The target is a BON domain-containing protein from Marivivens.

Target sequence: MAQRAWKMMRDGDALVYGRRFPARFDVSAQSSFPMLRRGRLAMQIRQDLWRELQSLRGFSPAIEVRTMDGGVIVRAGGSVDGRFPKSSTADRIQQLLDDPKKRVRWINNARLTEQTET

Starting nanobody, numbered sequentially: QVQLQESGGGLVQAGGSLRLSCAASGHTDVLNYMGWFRQAPGKEREFVGAISWFFRSTSYADSVKDRFTISRDNAKNTVYLEMNNLKPEDTAVYYCAATWSFRPLGPSASSYVYWGQGTQVTVSS

Co-folded model of the target and the binder:
Amino acid sequence: MAQRAWKMMRDGDALVYGRRFPARFDVSAQSSFPMLRRGRLAMQIRQDLWRELQSLRGFSPAIEVRTMDGGVIVRAGGSVDGRFPKSSTADRIQQLLDDPKKRVRWINNARLTEQTET
Amino acid sequence: QVQLQESGGGLVQAGGSLRLSCAASGHTDVLNYMGWFRQAPGKEREFVGAISWFFRSTSYADSVKDRFTISRDNAKNTVYLEMNNLKPEDTAVYYCAATWSFRPLGPSASSYVYWGQGTQVTVSS
Repeated sequence: MAQRAWKMMRDGDALVYGRRFPARFDVSAQSSFPMLRRGRLAMQIRQDLWRELQSLRGFSPAIEVRTMDGGVIVRAGGSVDGRFPKSSTADRIQQLLDDPKKRVRWINNARLTEQTET
Repeated sequence: QVQLQESGGGLVQAGGSLRLSCAASGHTDVLNYMGWFRQAPGKEREFVGAISWFFRSTSYADSVKDRFTISRDNAKNTVYLEMNNLKPEDTAVYYCAATWSFRPLGPSASSYVYWGQGTQVTVSS
């Protein structure tokens, strides 16, 4: 079977980055961030998420970035074909999202261009 | 590297009010939550309340709900604890704390990474 391309899909206030749609989150964790370029943020986090979970068979990553007043909420995770250690996998994703060195890098790489707000 | 500095502690009569401030500096964009804890002599440090760093969601311990309010100054990286109708049992050292973790939806001090030095609040009867 041909692999599906990575897509960014709009879902209301959210931007969803993944290969399988509708995105299924068999496992996930969340974190918040300042207002950033959502597509850029999703791509940065997806790369690190894939590296973290590359040994997880049947894993298809997905990143959801939802706009809120004051910033964004990220849901990182995805679908897993078959059985897997759900609780420990969720903990690994949360530890990834909580890594302050990675958070600094993701924020810097997704920073909005200079903008004027009224 | 986030630094936190509390201010505004002091002596107040029961029924009175006091406002604490916590100024944050450094890499504050990495934070998810900022909160307040307190420690009375001979007791463990106890959760008072928290605010999400980027949003306005707050949570409070039951013992202070309806009396204490947490807010953030959008311009100054400063979080406030406004304490009303103070009681002698509110006497403690008050600490502000911050974390980059999103998971500590609960009141655990172990989820907080950065801590201020504390400010004394004394409520006389």

All structures and binding effects here are computed predictions, and experiments might show otherwise.

## Design 1: N32A

Binder N32, in CDR1, hydrogen-bonded to target S31 and S32, including the S32 backbone. The predicted effect of N32A was weaker binding than the starting nanobody, which remained the working design. No reliable pose emerged, but alanine has no amide to make those bonds, which probably explains the loss.

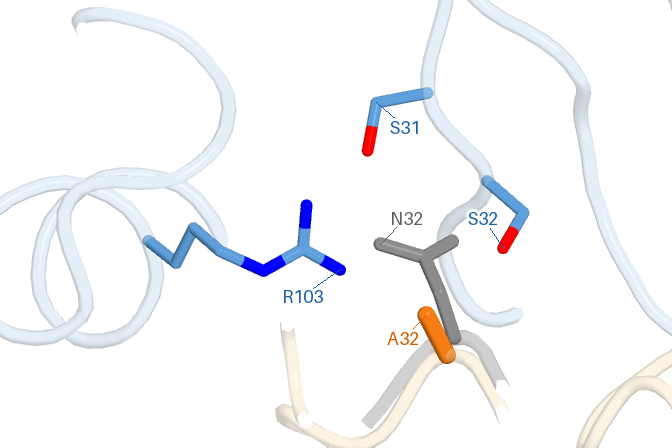
N32A beside target S31, S32 and R103, with the old side chain gray, the new one orange and target residues blue. Each close-up shows one of several predicted models, with close polar atoms joined by dashes; some don't hold up in repeat predictions, and the text doesn't count them.

## Design 2: L31V

The neighbouring binder residue, L31, only grazed target R103. For L31V, the prediction came down to poorer binding. The complex could not be modelled with confidence, and so faint a contact hardly explains the result; a beta-branched residue may have altered the shape of CDR1.

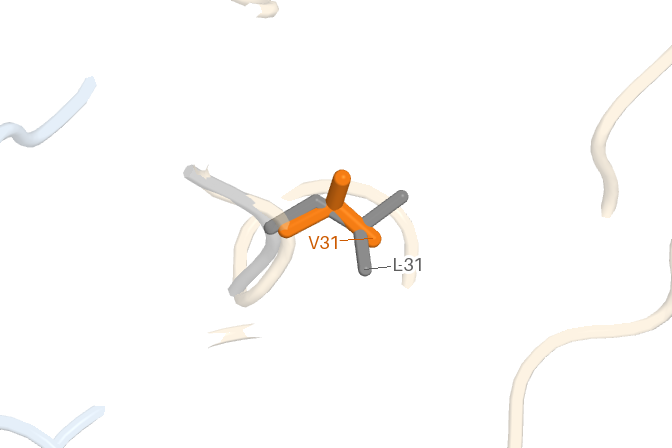
L31V, with no target residue close enough to be drawn.

## Design 3: V30I

Binder V30 rested against target V104 and made a backbone hydrogen bond to target R103. V30I seemed to help predicted binding, and this became the working design. Isoleucine kept both contacts and also leaned on target R103, so its extra carbon probably filled spare room beside the arginine's aliphatic stem.

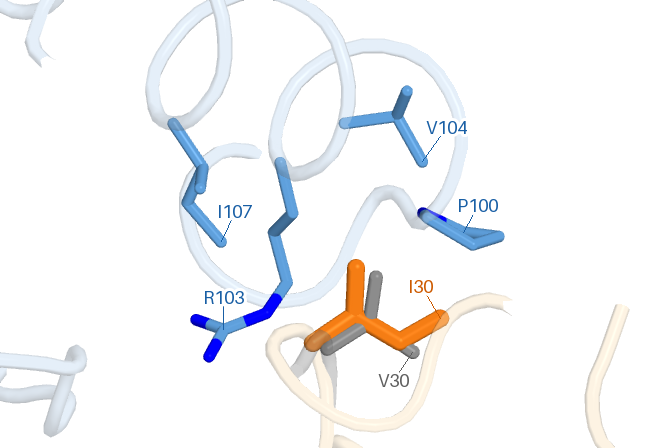
V30I among target P100, R103, V104 and I107.

## Design 4: F54S+F55M

In CDR2, F54 lay against target S32, F33 and P34, while F55 covered target S32, M68, G71, V72 and I73. According to the prediction, F54S+F55M bound far worse than the working design. There was no dependable pose. Removing adjacent rings plausibly stripped away much of the nonpolar contact, though neither swap can be blamed alone.

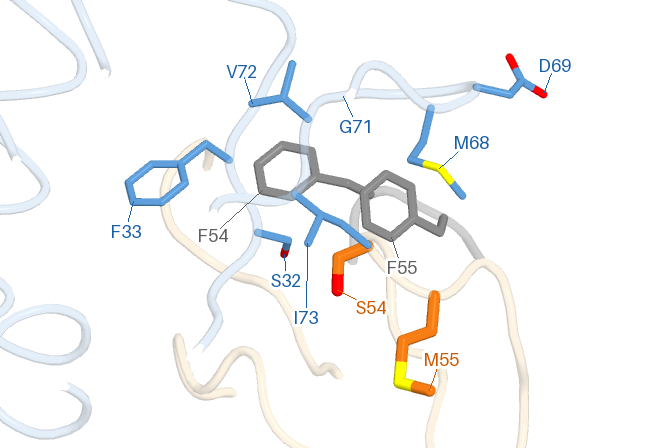
F54S+F55M laid onto the earlier pose, near target S32, F33, M68, G71 and I73.

## Design 5: I30W+F54V

Binder I30 touched target R103 and V104, and binder F54 lay along target S32 to P34. The expected effect of I30W+F54V was much weaker binding. The binder's placement was uncertain. Tryptophan may have crowded the target helix, valine may have been too small to replace the ring, or both.

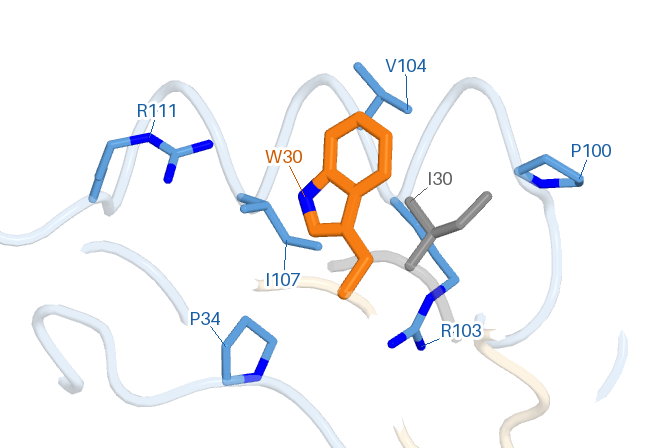
I30W with target P34, P100, R103, V104, I107 and R111.

## Design 6: I30E

This swap put a charge at binder position 30, where isoleucine met target R103 and V104. The computed verdict on I30E was far poorer binding. No convincing pose was found. Although the arginine offered a possible charge partner, the site seems to favor nonpolar contact, and partly burying a carboxylate is costly.

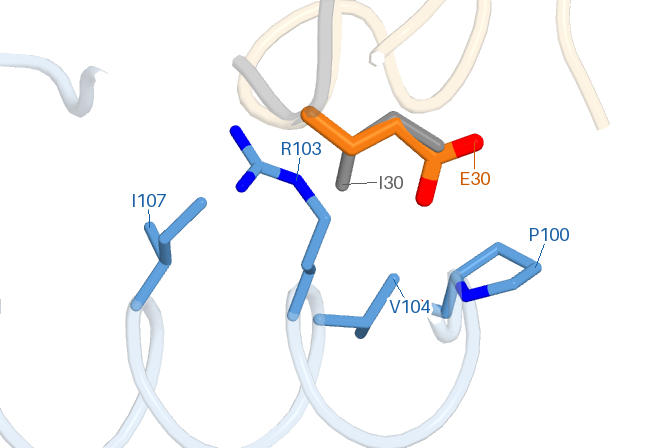
I30E laid onto the earlier pose, beside target P100, R103, V104 and I107.

## Design 7: D29I+N32H

Binder D29 sat against target P34 and I107 and formed a salt bridge with target R111; binder N32 bonded to target S31 and S32. D29I+N32H appeared to hurt predicted binding badly. The geometry was unresolved, but isoleucine cannot make a salt bridge, and histidine may have fitted the serines poorly.

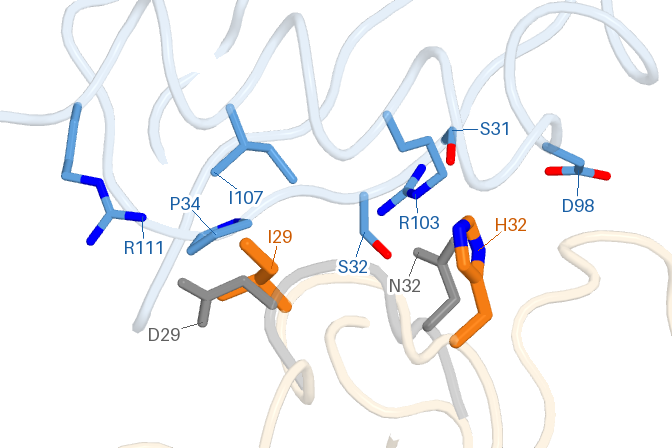
D29I+N32H near target S31, S32, P34, I107 and R111.

## Design 8: H27Q+F102T

H27 in CDR1 just brushed target V104, whereas F102 in CDR3 lay across target strand residues Q30, S31 and S32. H27Q+F102T was predicted to bind far worse than the working design. No trustworthy pose resulted. Losing the ring's broad contact is a plausible cause, but the pair did not isolate it.

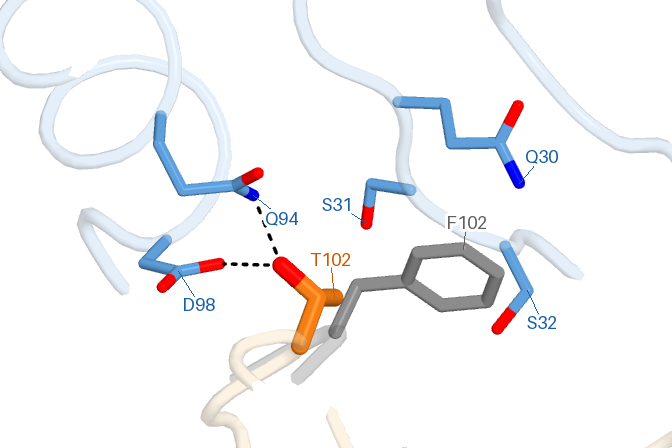
F102T with target Q30, S31, S32, Q94 and D98.

## Design 9: I30Y+F102S

Binder I30 met the target helix at R103 and V104, and binder F102 covered target Q30 to S32. The modelled effect of I30Y+F102S was much weaker binding. Without a reliable structure, the explanation is tentative: too much bulk at the helix, too little over the strand, or both.

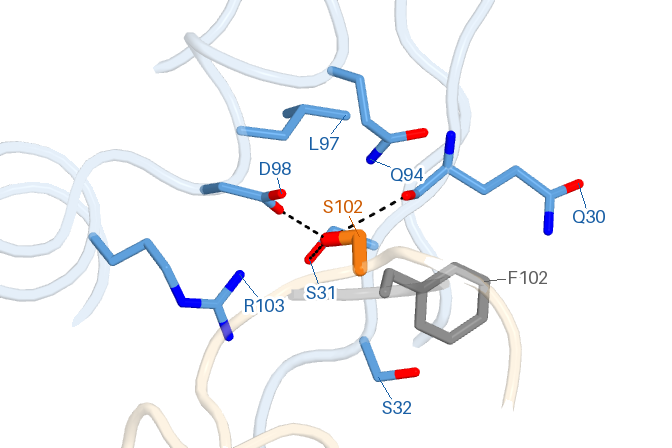
F102S near target Q30, S31, S32, L97 and D98.

## Design 10: F54Y+G106L

Binder F54 contacted target S32, F33 and P34, while G106 in CDR3 had no persistent target contact. For F54Y+G106L, the prediction was improved binding, and both swaps entered the working design. Tyrosine kept the same partners, L106 also made no lasting contact, and binder F55 lost target V72. These contacts do not explain the gain, which could have come from either swap.

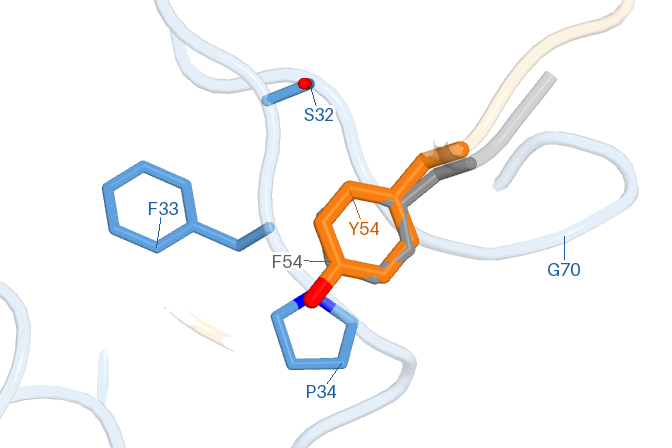
F54Y beside target S32, F33, P34 and G70.

## Design 11: Y54D

The binder's Y54 now lay over target S32, F33 and P34. Y54D seemed to hurt severely in the prediction. The variant could not be placed reliably. A short, charged side chain probably makes a poor substitute for a ring on this largely nonpolar patch.

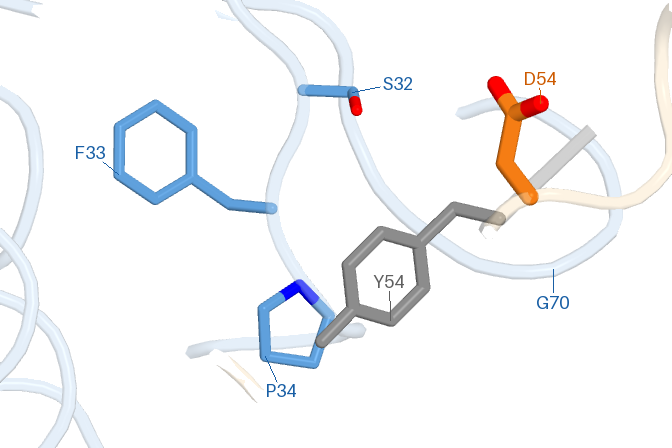
Y54D laid onto the earlier pose, near target S32, F33, P34 and G70.

## Design 12: Y54T

Here threonine replaced the same tyrosine over target S32 to P34. According to the prediction, Y54T bound worse than the working design. T54 merely skimmed those residues and target D69 to G71. Binder N32 lost its bond to the target S32 backbone, and binder R103 lost its salt bridge with target D91 and its contact with Q94. Threonine was probably too small to seat the loop firmly.

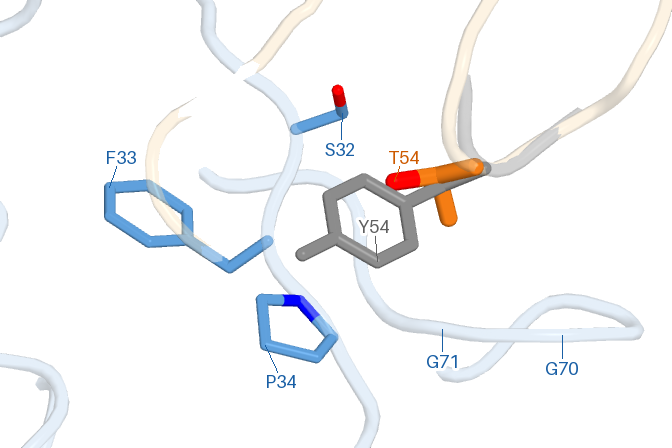
Y54T with target S32, F33, P34, G70 and G71.

## Design 13: R56G

R56 in CDR2 formed a salt bridge with target D69. With R56G, binding was expected to be about the same, and the working design kept its arginine. Glycine made no stable contact, while binder R103 traded target D91 and Q94 for a hydrogen bond to target Q30. The D69 bridge may have been worth little, as is common for exposed charge pairs.

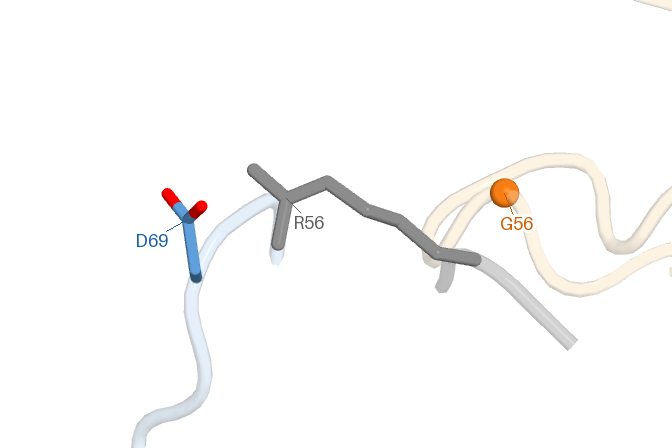
R56G beside target D69.

## Design 14: N32H

Binder N32, hydrogen-bonded to target S31 and S32, was now swapped for histidine alone. The computed result was far poorer binding. H32 touched and hydrogen-bonded to target S31, S32 and R103, but the S32 backbone bond disappeared, and binder R103 lost target D91 and Q94. The larger ring may have gained its contacts by shifting the rest of the interface.

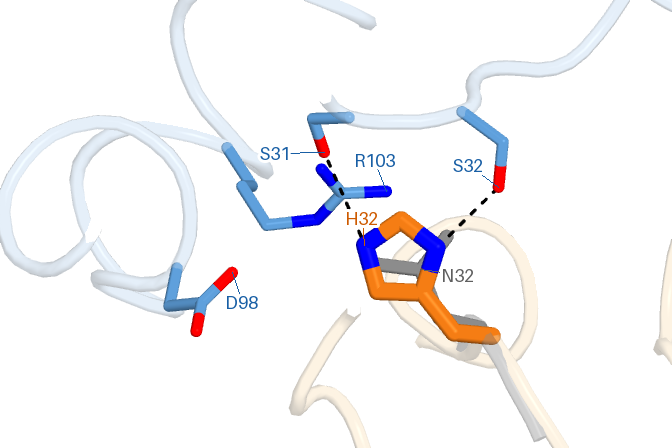
N32H among target S31, S32, D98 and R103.

## Design 15: F102L

Binder F102 covered target Q30, S31 and S32 and made a backbone hydrogen bond to target D98. F102L appeared to hurt modelled binding greatly. No clear pose emerged. Since leucine is also hydrophobic, the strand probably favors the size and flat face of the ring.

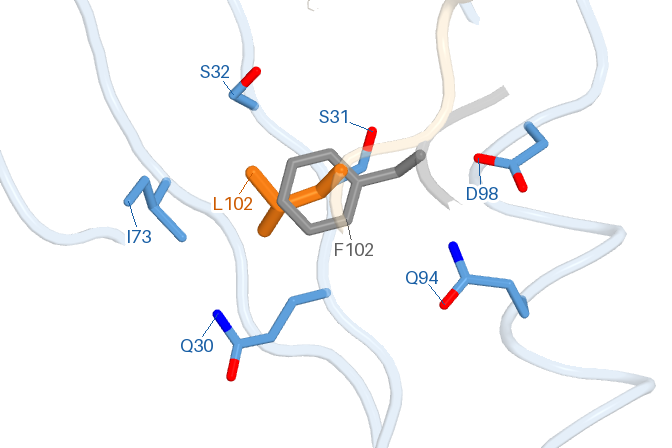
F102L with target Q30, S31, S32, I73, Q94 and D98.

## Design 16: D29T+Y54H

Binder D29 paired with target R111 and touched P34 and I107; binder Y54 rested on target S32 to P34. D29T+Y54H was predicted to bind far worse than the working design. Both new residues kept their packing partners, but the R111 salt bridge was gone. So were binder N32's bond to the target S32 backbone and binder R103's bridge to target D91. These polar losses may have mattered, though the swaps cannot be separated.

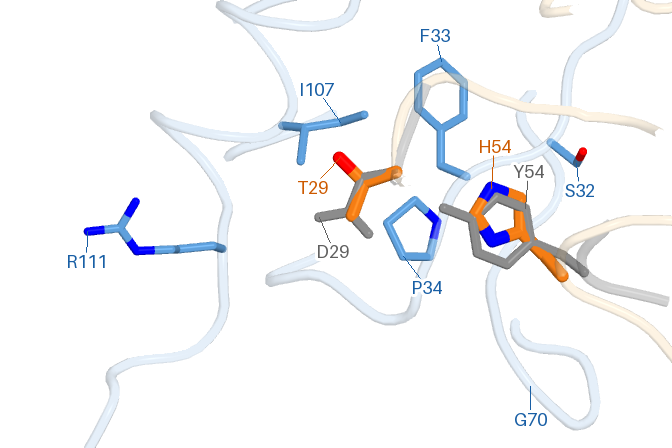
D29T+Y54H near target S32, F33, P34, I107 and R111.

## Design 17: S52R+W100P

S52 in CDR2 had no consistent target contact. W100 in CDR3 lay against target D98 and P100 and hydrogen-bonded to the D98 backbone. The predicted effect of S52R+W100P was stronger binding, and both swaps were kept. R52 lightly touched target S32 and I73, and the new proline retained tryptophan's packing partners without the hydrogen bond. Binder R56 lost its bridge to target D69, and binder R103 lost target D91 and Q94. Proline may have stiffened CDR3, but the contacts do not explain the gain, and neither swap was tested alone.

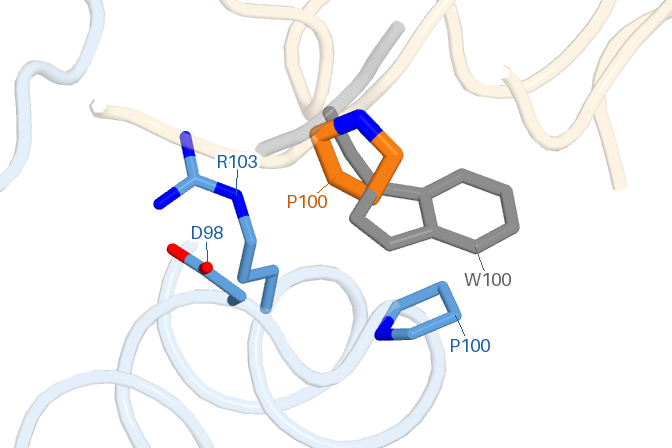
W100P beside target D98, P100 and R103.

## What this target wants

The best design carried V30I+S52R+F54Y+W100P+G106L. It was predicted to bind far better than the start, with a confidently modelled interface.

Final sequence: QVQLQESGGGLVQAGGSLRLSCAASGHTDILNYMGWFRQAPGKEREFVGAIRWYFRSTSYADSVKDRFTISRDNAKNTVYLEMNNLKPEDTAVYYCAATPSFRPLLPSASSYVYWGQGTQVTVSS

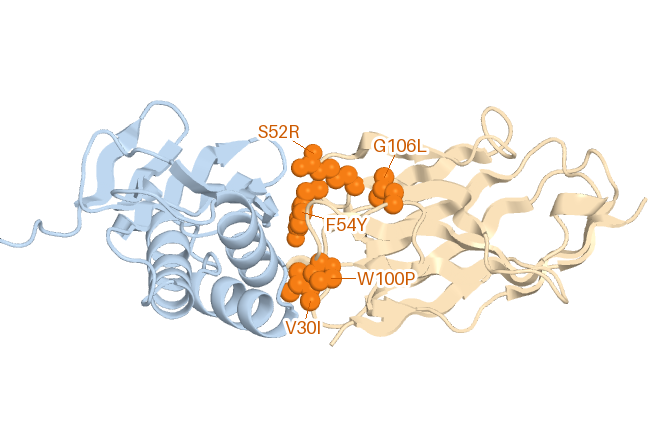
The final complex, with the target pale blue, the binder pale orange and side chains that differ from the start as orange spheres.

The predictions favor aromatic rings over the target's Q30 to P34 stretch: phenylalanine at binder position 102 and tyrosine or phenylalanine at 54. Binder F55 extended that cover to target M68 and I73, though it was never swapped alone.

In CDR1, they favor isoleucine at 30 against the target helix, leucine over valine at 31, and asparagine at 32, whose hydrogen bond to target S31 persisted in the final design. Binder D29 also seems worth keeping opposite target R111, although that evidence came only from paired swaps. In CDR3, S101 and the F102 backbone hydrogen-bonded to target D98, and proline was accommodated at 100.

The predictions argue against acidic residues at binder 30 or 54, shrinking the rings at 54 or 102, and alanine or histidine at 32. Large aromatics at 30 remain suspect, while the salt bridges from binder R56 and R103 appeared dispensable.